# A minibinder for an NlpC/P60 domain

An arginine in a loop of the target, an NlpC/P60 domain-containing protein from Rhodobacterales, meets this minibinder through charge, hydrogen bonding and packing alike. The site also includes a strand edge, a pair of helical leucines and a second arginine.

Target sequence: MTAAAGHWTARWIGRPWVPGTGDCWSLARAVWAAEFGRVVPPVPVDPSSWRAGARAIAAALPDWLPADPPAEGDGVLMAQGRHPCHIGLWVAPAPGQPGRVLHSIERAGAICTPVDRLGLLGYRVVNCLRHRDWVVP

Starting binder, 86 residues: SIPFEEIISINEKLGKENGISKSDVIIVMARIINDVFGKDEVSYDDIIANLKESKSYLEKQPADNSQAIKLIDLMLEEIEKLKKAA

Here is the predicted structure of the unmutated complex.
């Protein structure tokens, strides 16, 4: 189900992390547009600085609402410490499998990580988020 | 086959024993986890193929991945030994 051929995530996995065009936010924006028909504006992010990334995410948060439980394509906000610094997309679980997060990590590229294994990468989920425009009928 | 949790333990153990940075251990782990989707066990051939593919991928990246690649080579050696003993 997850990274298997035919799943919408398959064409994204393996894409290199590229500052400004393939980083965590840029990947999420590309996926939202291509797979979900959802346009999310870019934020000015210096991808070489985790603090700048964390600040950019914080600046975007007011447009986003908590999503519990998360649904396919919802944002997954993650932290490696005190502040949220990373974002990915929720991939809904197949029966008998955990939910997964599609995200782009510097050096590793775009990968799909089971939510219960994000901690092995040093990430914890802060919130799952849905843009307010997606909630409106 | 080998339990997925044993693969994770090998990655962490070899990283620590060989002075591999935490960031390099994590990069290798991210590649391993990406290819194993919720499975409790992975065939030896599958994890060996994943490690070889991950090495090739990292060799082509602009970042300095020499420590991550070293860790992959150490893991390949250990996994091949376990496969032979199985």
């Amino acid at each position: 189900m997850t990274a298997a051929a035919g799943h919408w995530t398959a064409r994204w996995i393996g894409r290199p992390w590229v500052p400004g065009t393939g980083d965590c936010w840029s990947l999420a924006r590309a996926v939202w547009a291509a797979e979900f028909g959802r346009v999310v504006p870019p934020v000015p992010v210096d991808p070489s600085s985790w603090r700048a990334g964390a600040r950019a995410i914080a600046a975007a948060l007011p447009d986003w609402l908590p999503a519990d439980p998360p649904a396919e394509g919802d944002g997954v906000l993650m932290a490696q410490g005190r502040h949220p610094c990373h974002i990915g997309l929720w991939v809904a679980p197949a029966p008998g499998q955990p939910g997964r997060v599609l995200h782009s990590i510097e050096r590793a590229g775009a990968i799909c990580t089971p939510v219960d294994r994000l901690g092995l990468l040093g990430y914890r989920v802060v919130n799952c988020l849905r843009h307010r425009d997606w909630v409106v009928p | 086959s080998i339990p997925f949790e044993e693969i994770i333990s090998i990655n962490e153990k070899l990283g620590k024993e060989n002075g591999i940075s935490k960031s390099d251990v994590i990069i290798v782990m991210a590649r391993i986890i990406n290819d194993v989707f919720g499975k409790d066990e992975v065939s030896y051939d599958d994890i060996i193929a994943n490690l070889k593919e991950s090495k090739s991928y990292l060799e082509k990246q602009p970042a300095d991945n020499s420590q991550a690649i070293k860790l992959i080579d150490l893991m390949l050696e250990e996994i091949e030994k376990l496969k032979k003993a199985a």

The first arginine is target Arg107, and the binder's second helix runs from it toward target Leu120 and Leu121. All structures and outcomes here are computed rather than measured, and real binding may differ. Each trial makes one substitution in the incumbent, the best binder so far, and is carried forward only if it ranks better.

## Aspartate in place of Ala30

Binder Ala30, in the second helix, rests against target Leu121. Aspartate ranks worse, and the variant has no reliable placement on the target. Burying a charge among nonpolar side chains is probably costly.

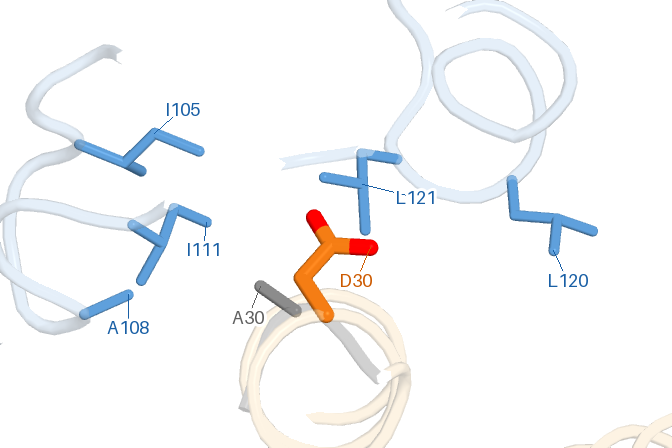
Aspartate (orange) in place of Ala30 (gray), laid onto the incumbent's pose, with target Ile111, Leu120 and Leu121 in blue. In every panel, a dashed line is a polar contact in that particular model; some don't hold up in repeat predictions, and the text doesn't count them.

## Methionine in place of Ala30

Methionine lengthens the side chain facing target Leu121. The prediction is about level, so alanine stays. Met30 also reaches target Ile105, Ala108 and Ile111, but binder Met29 and Ile33 lose target Leu120, so gains and losses may cancel.

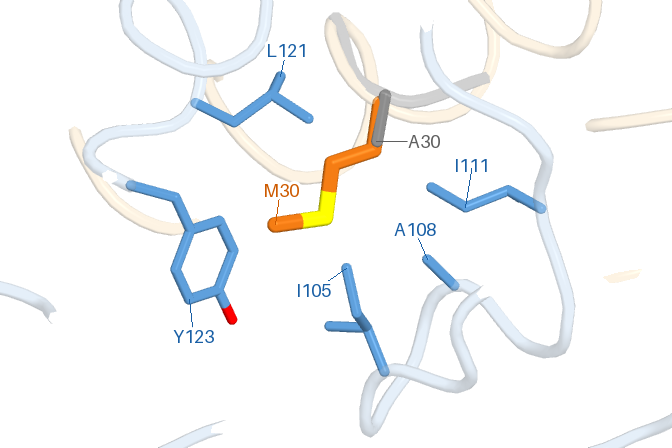
Methionine in place of Ala30, with target Ile105, Ala108, Ile111 and Leu121.

## Alanine in place of Asp35

Binder Asp35, in the second helix, has no lasting partner on the target. Alanine comes out ahead in the prediction and joins the incumbent. It touches target Met1, although shedding an unpaired charge near the interface may matter as much.

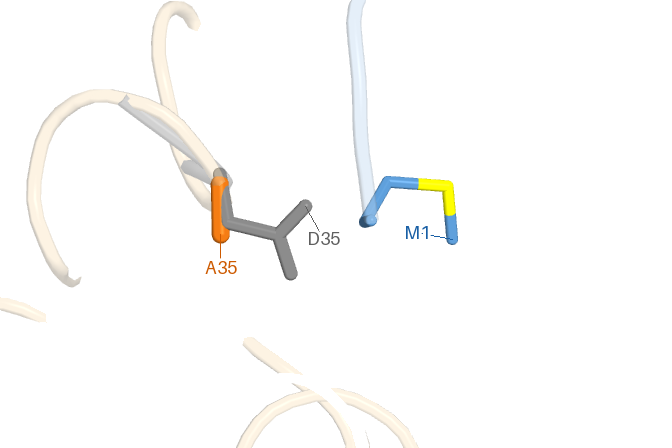
Alanine in place of Asp35, with target Met1.

## Glycine in place of Ala30

Glycine removes the methyl group that meets target Leu121. The calculation disfavors it. Gly30 only grazes target Ile111 and Leu121, and despite new contacts elsewhere, binder Met29 and Ile33 lose some leucine packing. Poorer filling and a more flexible helix are plausible causes.

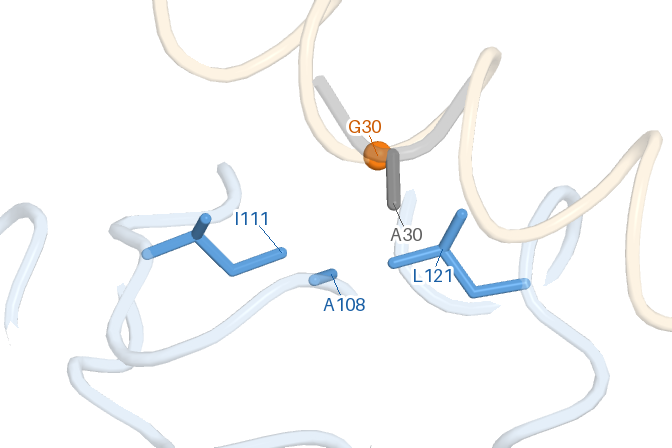
Glycine in place of Ala30, with target Ala108, Ile111 and Leu121.

## Isoleucine in place of Asn34

Binder Asn34, in the second helix, lies against target Ile111 and hydrogen-bonds to the backbone of target Cys112. Isoleucine ranks far worse, with no dependable pose. Its branched hydrocarbon cannot make that bond and apparently offers nothing equivalent.

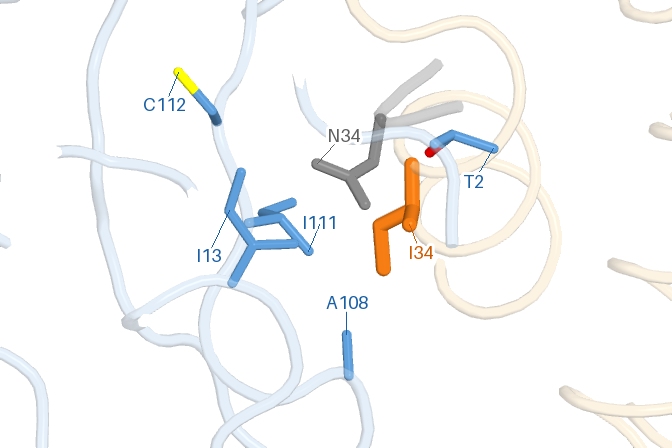
Isoleucine in place of Asn34, with target Ile13, Ile111 and Cys112.

## Leucine in place of Tyr57

From the binder's third helix, Tyr57 touches target Ala108. Leucine comes out behind in the prediction. It keeps no steady contact with the target, suggesting that the position needs the reach or flat face of a ring.

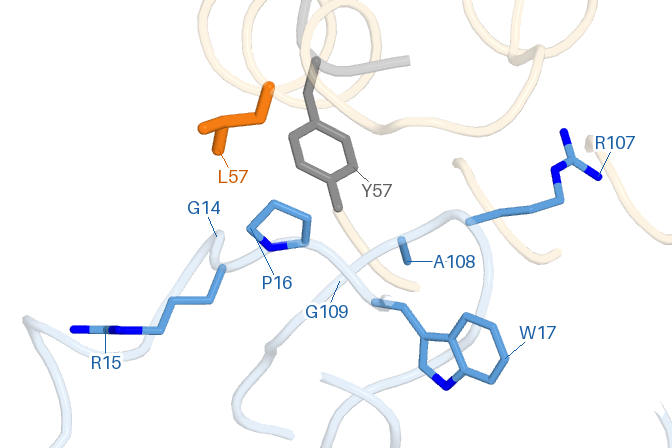
Leucine in place of Tyr57, with target Pro16, Ala108 and Gly109.

## Phenylalanine in place of Asn34

An aromatic ring replaces the amide that engages target Ile111 and Cys112. The ranking hardly moves, and asparagine stays. Phe34 lacks the hydrogen bond but spreads across target Thr2, Ile13 and Ile111, which may repay the loss.

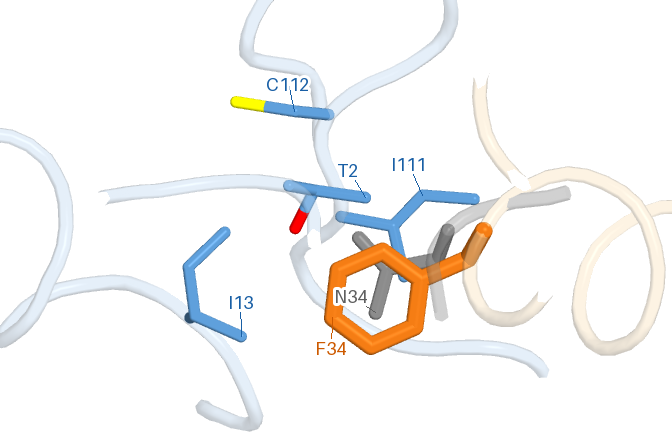
Phenylalanine in place of Asn34, with target Thr2, Ile13, Ile111 and Cys112.

## Valine in place of Asn34

Valine puts a short, branched side chain where asparagine meets target Ile111 and Cys112. It is strongly disfavored by the calculation, and no convincing complex emerges. Like isoleucine, it probably forfeits the hydrogen bond without adequate packing in return.

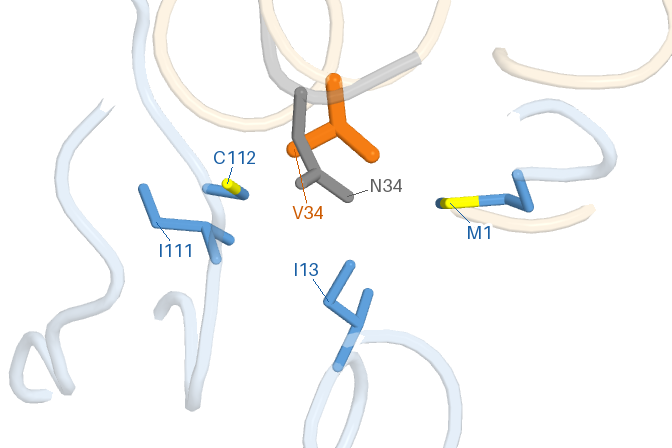
Valine in place of Asn34, with target Ile13, Ile111 and Cys112.

## Tryptophan in place of Ile33

Binder Ile33, in the second helix, nestles among target Pro114, Arg117, Leu120 and Leu121. Tryptophan is predicted to diminish binding greatly. It keeps the proline and arginine but loses the leucines, as does binder Met29. The bulky ring seems to pry the helix off this hydrophobic patch.

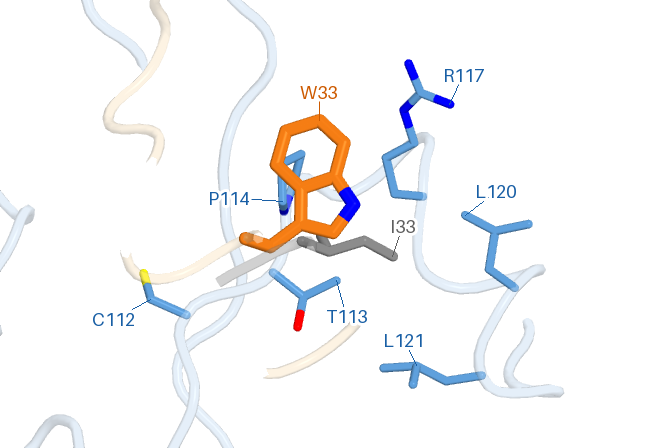
Tryptophan in place of Ile33, with target Pro114, Arg117, Leu120 and Leu121.

## Leucine in place of Asn34

Leucine offers a nonpolar likeness of the asparagine beside target Ile111 and Cys112. It falls far behind in the prediction. Leu34 touches target Ile13 and Ile111 without bonding to the backbone, and this packing, less extensive than phenylalanine's, appears insufficient.

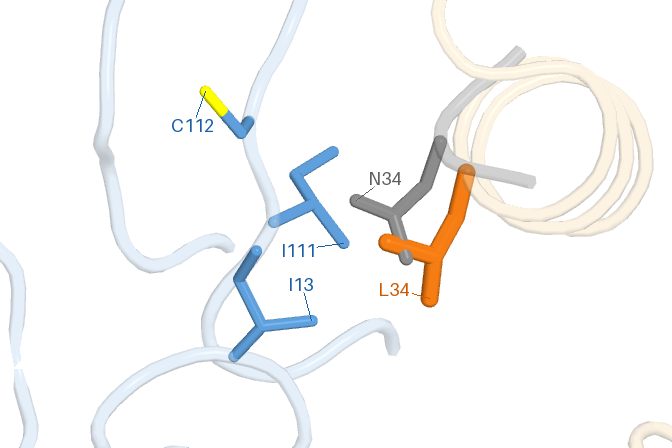
Leucine in place of Asn34, with target Ile13, Ile111 and Cys112.

## Methionine in place of Arg31

Binder Arg31, in the second helix, leans on target Ala108 and hydrogen-bonds to its backbone. Methionine ranks about the same, so arginine remains. Met31 merely brushes that alanine, but binder Tyr57 now bonds to its backbone and binder Ser23 to target Arg107, perhaps compensating.

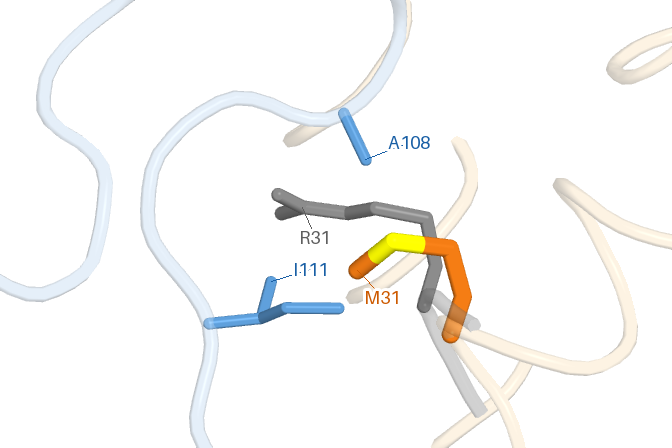
Methionine in place of Arg31, with target Ala108 and Ile111.

## Tryptophan in place of Gln61

Gln61, in a binder loop, makes only glancing contact with target Pro16 and Arg107. Tryptophan ranks worse. The ring settles against target Glu106 while binder Ala63 loses target Arg107, apparently a poor exchange.

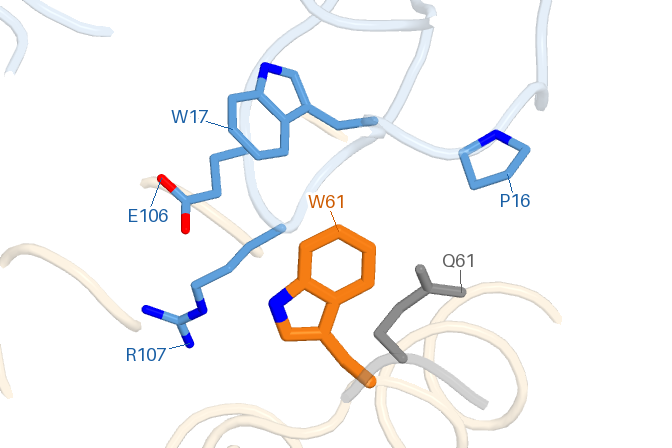
Tryptophan in place of Gln61, with target Pro16, Glu106 and Arg107.

## Tyrosine in place of Asn65

The binder's loop residue Asn65 hydrogen-bonds to target Arg107. The calculation strongly disfavors tyrosine and finds no trustworthy pose. The larger side chain may be unable to reproduce the compact amide's fit against the arginine.

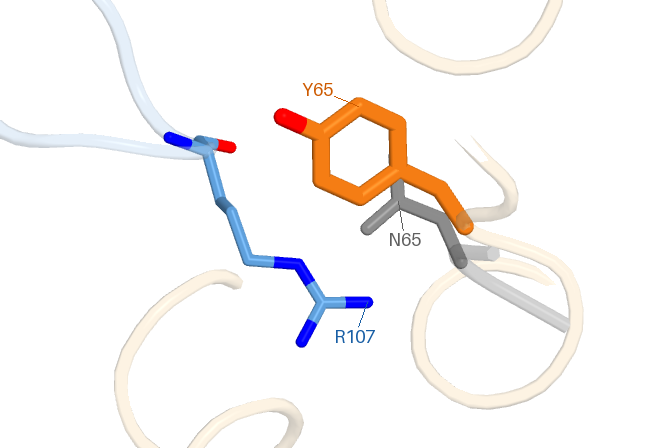
Tyrosine in place of Asn65, with target Arg107.

## Leucine in place of Ala30

Leucine adds branched bulk where alanine touches target Leu121. Predicted binding drops sharply, and the variant cannot be placed with confidence. Since methionine was tolerated in the starting binder, shape is a likelier obstacle than size alone.

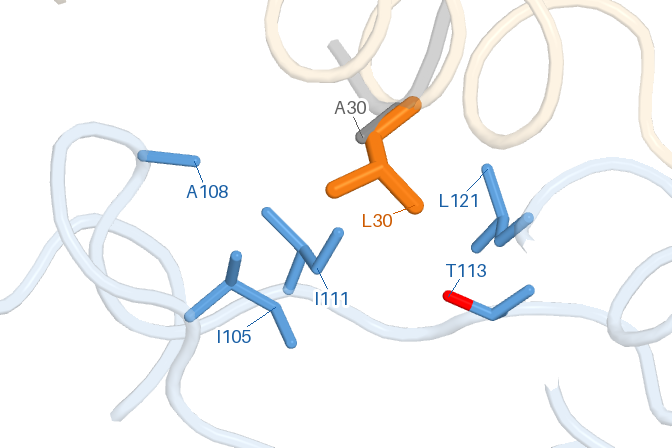
Leucine in place of Ala30, with target Ile105, Ile111 and Leu121.

## Phenylalanine in place of Tyr57

This substitution takes the hydroxyl off the ring that touches target Ala108. It is favored by the calculation and enters the incumbent alongside Ala35. Phe57 covers target Pro16, Ala108 and Gly109, and binder Ile33 gains target Thr113. Without a polar tip to satisfy, the ring may seat more closely.

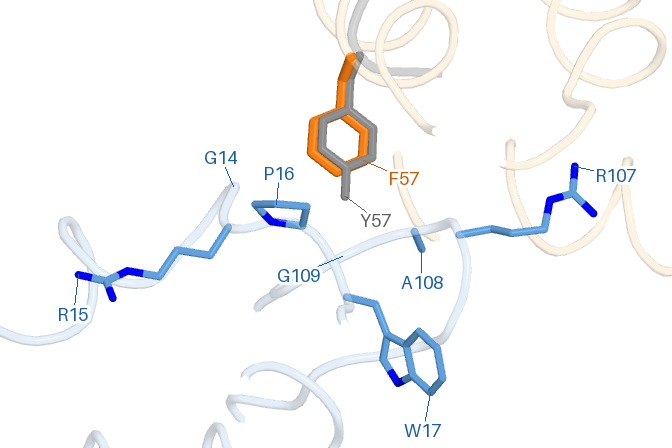
Phenylalanine in place of Tyr57, with target Pro16, Ala108 and Gly109.

## Threonine in place of Ala30

Threonine brings a branch and a hydroxyl to alanine's spot against target Leu121. It ranks far worse. Thr30 adds contact with target Ala108 and Ile111, but binder Asn34 loses its bond to target Cys112. Branching so near the backbone may push the helix out of alignment.

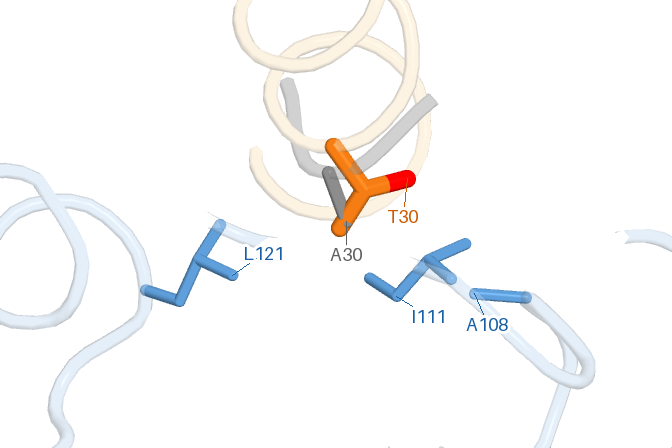
Threonine in place of Ala30, with target Ala108, Ile111 and Leu121.

## Glycine in place of Phe37

In the incumbent, Phe37 lies in the loop after the second helix and touches target Thr2 and Ala3. Glycine is predicted to boost binding and is kept. The ring's contacts give way to a hydrogen bond from the Gly37 backbone to target Arg117, possibly because glycine lets the loop turn more freely.

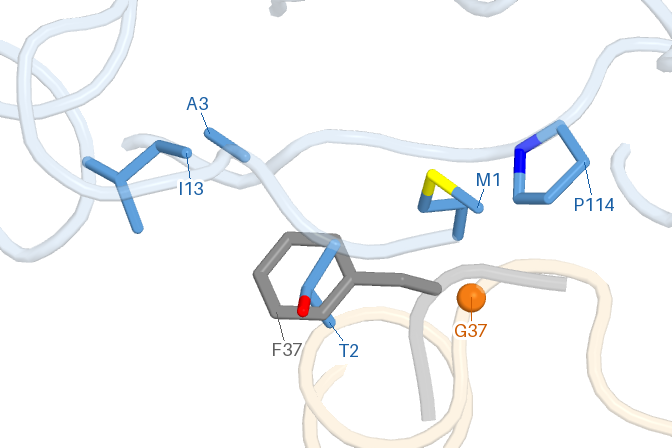
Glycine in place of Phe37, with target Thr2, Ala3 and Pro114.

## The final design

The best design carries alanine in place of Asp35, phenylalanine in place of Tyr57 and glycine in place of Phe37. It ranks far better than the start, and its interface is predicted with confidence.

Final sequence: SIPFEEIISINEKLGKENGISKSDVIIVMARIINAVGGKDEVSYDDIIANLKESKSFLEKQPADNSQAIKLIDLMLEEIEKLKKAA

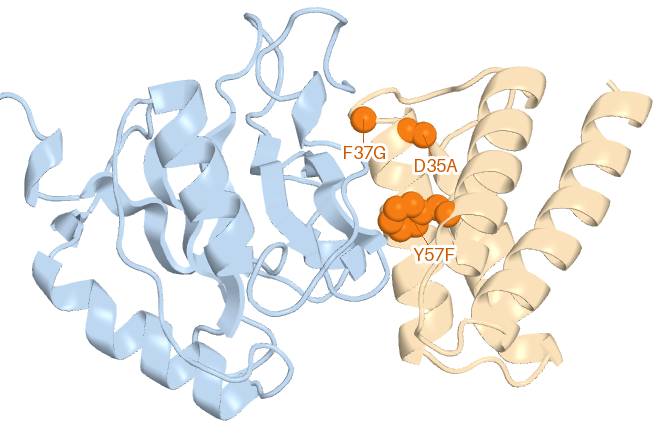
The final complex, with the target pale blue, the binder pale orange and the substituted positions as orange spheres.

## What the predictions favor

The predictions favor a helix fitted closely to target Leu120 and Leu121 through nonpolar binder residues Ile26, Met29, Ala30 and Ile33. Alanine suits position 30 and methionine is tolerated, whereas glycine, aspartate and especially branched leucine or threonine fare worse. Position 33 prefers isoleucine to bulky tryptophan. At the strand edge, binder Asn34 bonds to the target backbone, and only phenylalanine matches it among the replacements tried; branched aliphatic side chains fall far behind.

The target's arginines take polar partners. Arg107 pairs with binder Asp24 and Asn65, and large rings at binder positions 61 and 65 are disfavored. Target Arg117 engages binder Asp40 and the backbone of Gly37 and Lys39.

Elsewhere on the binder, the calculation prefers a plain aromatic ring at 57, a small neutral side chain at 35 and glycine at 37, while position 31 accepts arginine or methionine. Every predicted gain in this series comes from trimming a side chain around the central helix contacts while leaving those contacts largely intact.